User: The target is an SH3 domain-containing protein from Rhodobacterales.

Target sequence: MRITAAMVFLMLAGPVQAQRLAVPVDTSCPADSQAACAGAATVTGLNPQGDGFLAIRTGPGTRYKVIGKLYNGDEVTTYRSHGEWQAVRGRGVTGWVHGRWLDNHRP

Starting binder: GSEEEEDEEMFRRLLDYLRKNRDKYKSPAFKKLMAIMEKLEKQGKPTFSALVDQLDPEYDPDVDNAFTQIVDAVS

A model of the two together, with the target as the first chain:
């Protein structure tokens, strides 16, 4: 139960769980920058016939915990990659996705 | 505690869950996940770490989604 005394009876849902990254994402590039360390991309290629989503994880690999989900057509901000894994922000979640399912990369 | 015992226990829980629920989890992704896990068991590598090491090099979002669902179900 995370309705705490710090939030005076606003009857809000508990605190939004903060993202806990095992491997930090470098977001130091300005939001309007189209330089090499920041850009945009689109999620593509996921199987539309199943429960297919692209997992956003706390680090670059399947051993890291899933903290979000992306779907075909979702737009993401892209940050510095680590191998085949791409740091992104999408649907309000910052973390790591496998870059093979990102396309339409733009500055 | 013993990280090796927890690693093997998690693998066993996942595989037992899949076997008991085979009729429920019939998609190609679940069948491939079970096949990977059974191969690891036959190779003497029945561990969560070995499973993850198998999934990363040939990443498949459908198998990864199946894996995530099973982890959530037994957690």
């Amino acid at each position: 139960m995370r309705i705490t005394a710090a939030m005076v009876f606003l009857m809000l849902a508990g605190p939004v769980q903060a993202q806990r990254l095992a491997v930090p994402v470098d977001t130091s590039c300005p939001a309007d920058s189209q330089a090499a360390c920041a850009g945009a991309a689109t999620v593509t290629g996921l199987n539309p016939q199943g429960d297919g989503f692209l997992a956003i994880r706390t680090g670059p690999g399947t051993r890291y915990k899933v903290i979000g989900k992306l779907y075909n057509g979702d737009e993401v901000t892209t940050y510095r990659s680590h191998g085949e894994w791409q740091a992104v922000r999408g649907r309000g979640v910052t973390g790591w996705v496998h870059g093979r399912w990102l396309d339409n990369h733009r500055p | 505690g013993s990280e090796e015992e927890e690693d093997e226990e998690m693998f066993r829980r996942l595989l037992d869950y899949l076997r008991k629920n085979r009729d429920k989890y019939k998609s190609p992704a679940f069948k491939k996940l079970m096949a990977i896990m059974e191969k690891l068991e036959k190779q003497g590598k029945p561990t969560f770490s070995a499973l993850v090491d198998q999934l990363d090099p040939e990443y498949d979002p459908d198998v990864d989604n199946a894996f995530t669902q099973i982890v959530d179900a037994v957690s």

Reply: Every structure and binding outcome here is computed, not measured.

User: In the first round, how does changing the binder's threonine 68 to valine affect affinity?

Reply: Predicted affinity rises sharply. Thr68, in helix 4, hydrogen-bonds to target Arg57 and rests against target Val66. Valine gives up the bond but keeps the Val66 contact, suggesting that this spot prefers a nonpolar side chain. This design becomes the template for further edits.

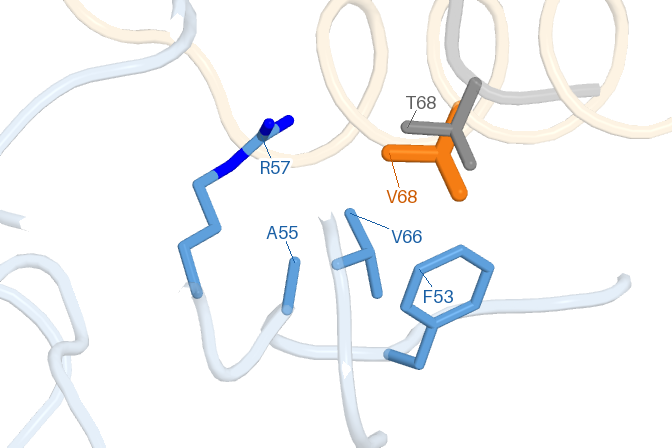
Threonine 68 to valine near target Phe53, Ala55, Arg57 and Val66, with the old side chain gray, the new one orange and target residues blue. The close-ups each come from a single predicted structure, whose polar contacts are dashed; only those that persist from model to model count as bonds in the text.

User: If tyrosine 59 to methionine were the only difference from the template, would binding stay the same?

Reply: No, it is predicted to fall steeply. The binder's Tyr59, in a loop, nestles among target Leu54, Thr62, Trp85, His98 and Trp101. With methionine, the binder cannot be placed reliably. This aromatic pocket probably needs a flat ring.

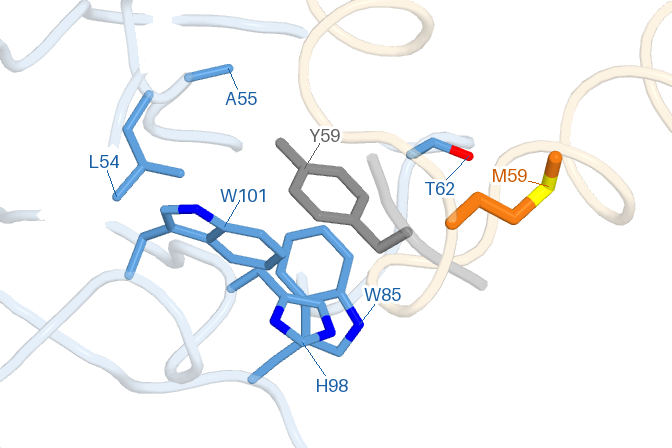
Tyrosine 59 to methionine, overlaid on the template's pose, with target Leu54, Ala55, Thr62, Trp85, His98 and Trp101.

User: Does aspartate 56 to glutamine give a stronger binder, a weaker one or no change?

Reply: A much weaker one, by prediction. From binder helix 3, Asp56 lies against target Gly61 and Thr62, hydrogen-bonding to Thr62's backbone and side chain. Glutamine leaves the binding position uncertain, perhaps because those bonds require a short carboxylate.

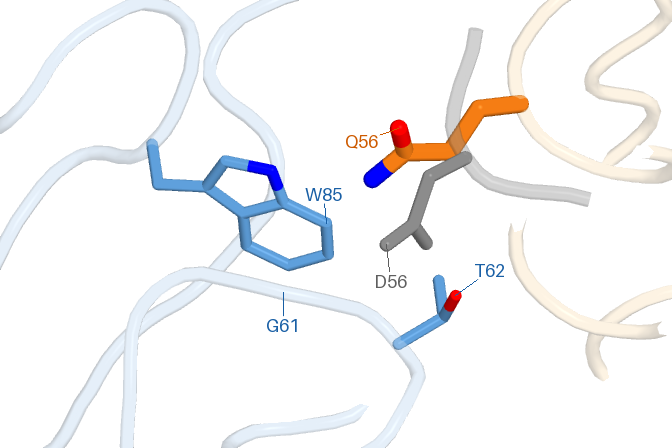
Aspartate 56 to glutamine, with target Gly61, Thr62 and Trp85.

User: Does the valine 52 to methionine variant bind more tightly than the template?

Reply: No, far less tightly in the model. Val52, in binder helix 3, sits against target Thr62 and Arg63. Methionine yields no dependable complex, so room for a longer side chain may be limited.

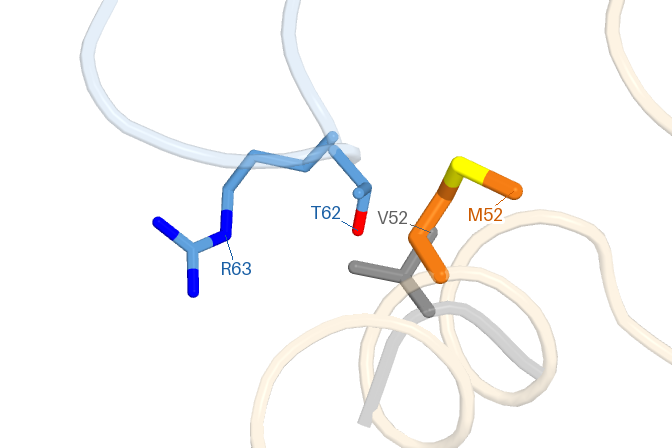
Valine 52 to methionine, with target Thr62 and Arg63.

User: Can the aspartate 62 to serine variant out-bind the template?

Reply: No, it is predicted to fall far short. Asp62, in binder helix 4, touches and hydrogen-bonds to target Asn47. Serine makes no lasting target contact, plausibly because it cannot reach.

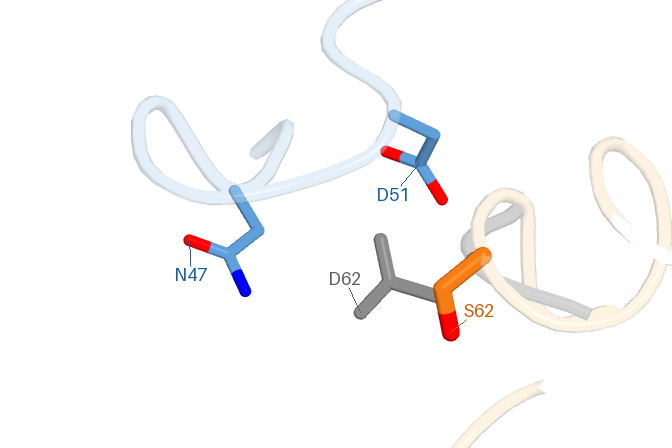
Aspartate 62 to serine, with target Asn47 and Asp51.

User: Where does phenylalanine 67 to isoleucine stand relative to the template?

Reply: Far behind in predicted binding. Phe67, in binder helix 4, only grazes target Arg57 and Thr62, and isoleucine keeps no consistent contact. The binder's Asn65 also loses touch with target Asp51, and its Val68 with target Val66. The ring may help position the helix.

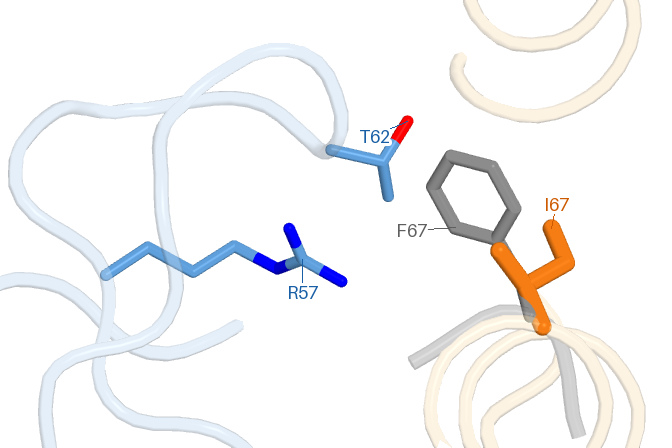
Phenylalanine 67 to isoleucine, with target Arg57 and Thr62.

User: What does aspartate 62 to glycine do to affinity?

Reply: Computed affinity drops greatly. Like serine, glycine loses the hydrogen bond and contact with target Asn47. It can also loosen a helix, but the shared loss of that interaction is the simpler explanation for both results.

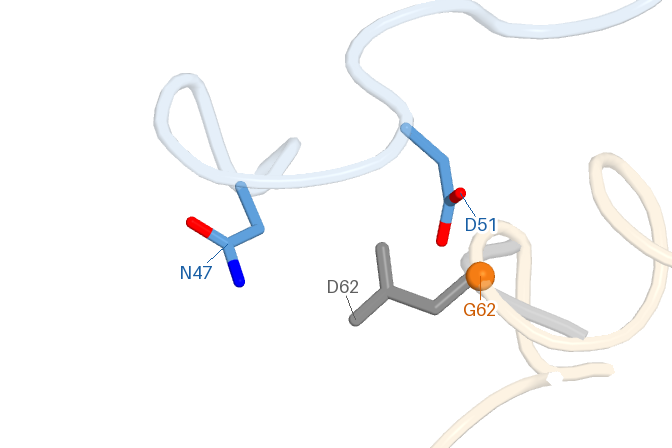
Aspartate 62 to glycine, with target Asn47 and Asp51.

User: With phenylalanine 67 to tyrosine alone, would binding be unchanged?

Reply: No, a large decrease is predicted. Tyrosine brushes target Arg57 and Thr62 just as phenylalanine does, so the contacts don't explain it. Taken with isoleucine, this suggests that the position needs both the ring's shape and its nonpolar character.

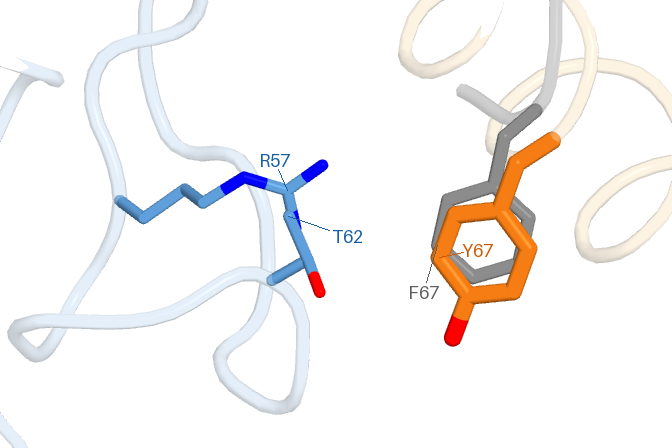
Phenylalanine 67 to tyrosine, with target Arg57 and Thr62.

User: How would you class tyrosine 59 to glutamate: stronger, weaker or unchanged?

Reply: Much weaker, as modelled. Tyrosine's fit among target Leu54, Thr62, Trp85, His98 and Trp101 gives way to an uncertain arrangement. Glutamate, like methionine, lacks a ring, and burying its charge would probably add to the cost.

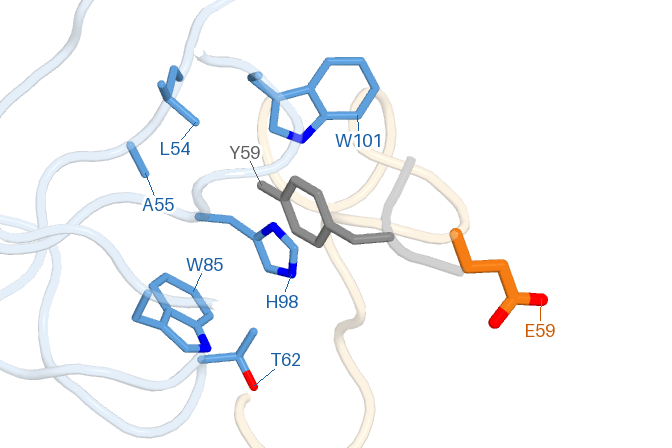
Tyrosine 59 to glutamate, with target Leu54, Ala55, Thr62, Trp85, His98 and Trp101.

User: Does valine 52 to histidine tighten binding?

Reply: No, predicted binding is far looser. Histidine keeps valine's contacts with target Thr62 and Arg63 and adds a hydrogen bond to Thr62, but binder Val68 parts from target Val66. As with methionine, extra bulk may disturb how the binder sits.

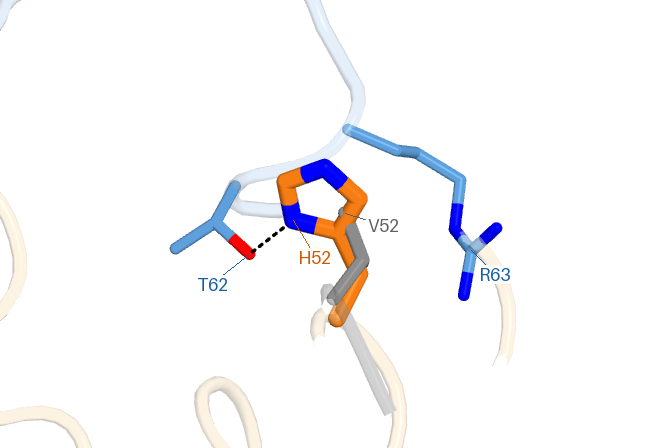
Valine 52 to histidine, with target Thr62 and Arg63.

User: Can aspartate 64 to alanine beat the template?

Reply: No, it trails badly in the prediction. Asp64, in binder helix 4, forms a salt bridge with target Arg57. Alanine cannot, and no reliable complex emerges, so this charge pair likely anchors the helix.

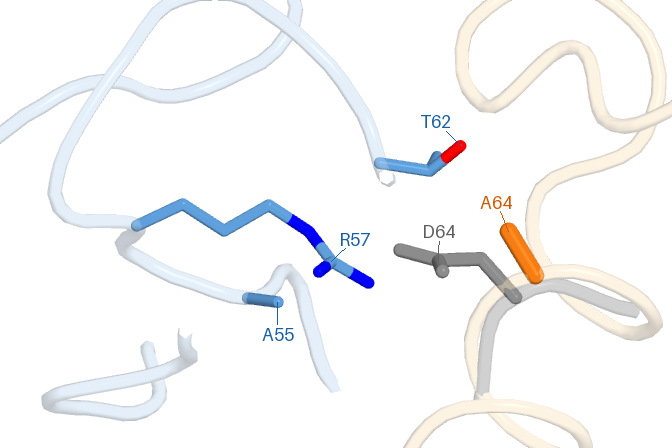
Aspartate 64 to alanine, overlaid on the template's pose, with target Ala55, Arg57 and Thr62.

User: Where does proline 57 to alanine place against the template?

Reply: Ahead in predicted binding. Neither residue at this position in binder helix 3 stays in contact with the target. However, binder Val52 gains a backbone hydrogen bond to target Thr62, and binder Leu55 now leans on that threonine too. Removing the rigid proline may let the helix settle closer. This becomes the template, with Val68 retained.

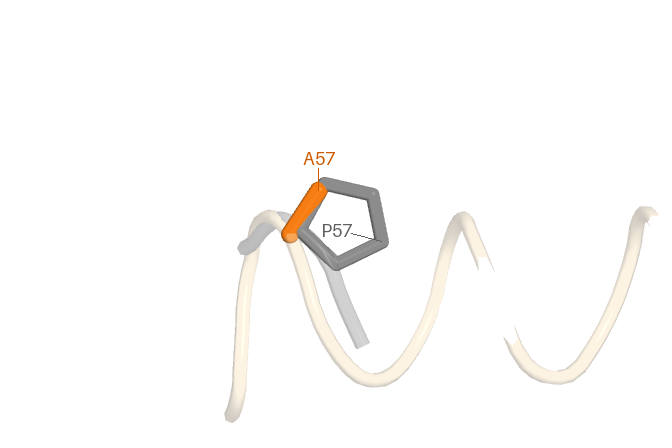
Proline 57 to alanine, with no target residue near enough to draw.

User: On this template, what is the effect of tyrosine 59 to glutamate?

Reply: Predicted affinity again falls sharply. Tyrosine here contacts target Thr62, Trp85, His98 and Trp101, while glutamate leaves the binder without a clear placement. The apparent need for a ring persists with binder Ala57 present.

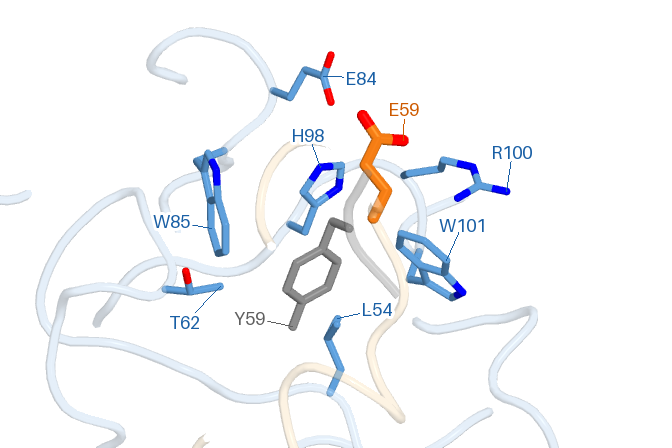
Tyrosine 59 to glutamate, overlaid on the template's pose, with target Leu54, Thr62, Glu84, Trp85, His98, Arg100 and Trp101.

User: Would binding stay the same with only aspartate 56 to tyrosine?

Reply: No, it is expected to decrease greatly. Aspartate's close fit to target Gly61 and hydrogen bonds to Thr62 give way to an unresolved binding position. Tyrosine and glutamine are both larger and uncharged, so size, charge or both may matter.

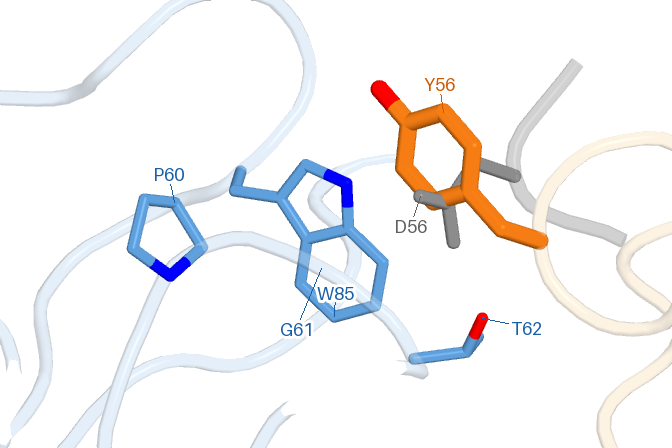
Aspartate 56 to tyrosine, with target Pro60, Gly61, Thr62 and Trp85.

User: Is the glutamine 69 to arginine variant stronger, weaker or no different?

Reply: Stronger, by prediction. Gln69, in binder helix 4, hydrogen-bonds to target Asp51, and arginine turns this into a salt bridge. The binder also gains contacts from Val52 to target Thr62, Asp62 to target Asn47, and Val68 to target Phe53. The charge pair may seat it more snugly. Arg69 joins the template.

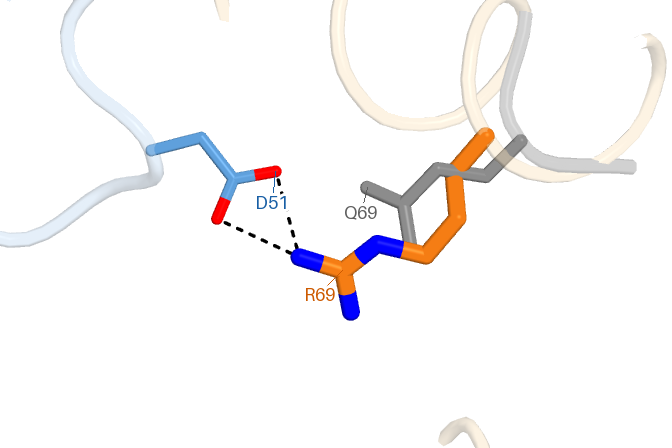
Glutamine 69 to arginine, with target Asp51.

User: Does serine 49 to aspartate bind more tightly than the template?

Reply: No, about as tightly in the model. Ser49, in binder helix 3, only skims target Arg63, whereas aspartate forms a salt bridge with it. The bridge may add little because the template's Asp53 already pairs with that arginine. Serine stays.

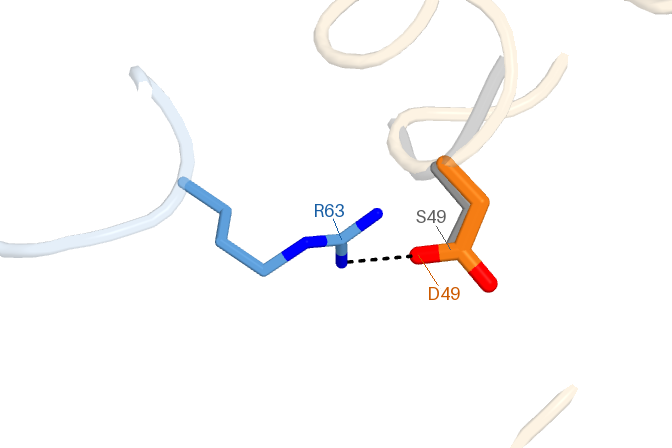
Serine 49 to aspartate, with target Arg63.

User: Which design is best overall?

Reply: The one combining threonine 68 to valine, proline 57 to alanine and glutamine 69 to arginine. It is predicted to bind far better than the starting design, with a confidently modelled interface.

Final binder: GSEEEEDEEMFRRLLDYLRKNRDKYKSPAFKKLMAIMEKLEKQGKPTFSALVDQLDAEYDPDVDNAFVRIVDAVS

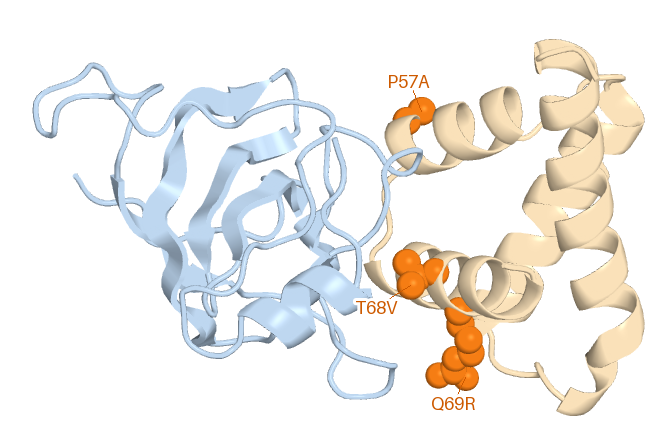
The whole final complex, with the target pale blue, the binder pale orange and side chains that differ from the start as orange spheres.

User: What does this target want from a binder?

Reply: The predictions favor tyrosine at binder position 59, filling the pocket of target Trp85, His98 and Trp101. They favor aspartates at 56, 62 and 64, meeting target Thr62, Asn47 and Arg57 respectively, and arginine at 69 opposite target Asp51.

Compact valines suit binder position 52, beside target Thr62 and Arg63, and position 68, against target Phe53 and Val66. Phenylalanine is preferred at 67 despite its modest contact, and alanine over proline at 57. The binder's Pro61, against target Leu46 and Trp101, and its Asn65, bonded to target Phe53's backbone, also line the interface but are untested.

The predictions argue against removing the ring at 59, enlarging 52, or replacing Phe67 or those three aspartates. An added hydrogen bond or salt bridge does not guarantee a gain, especially if the rest of the fit suffers.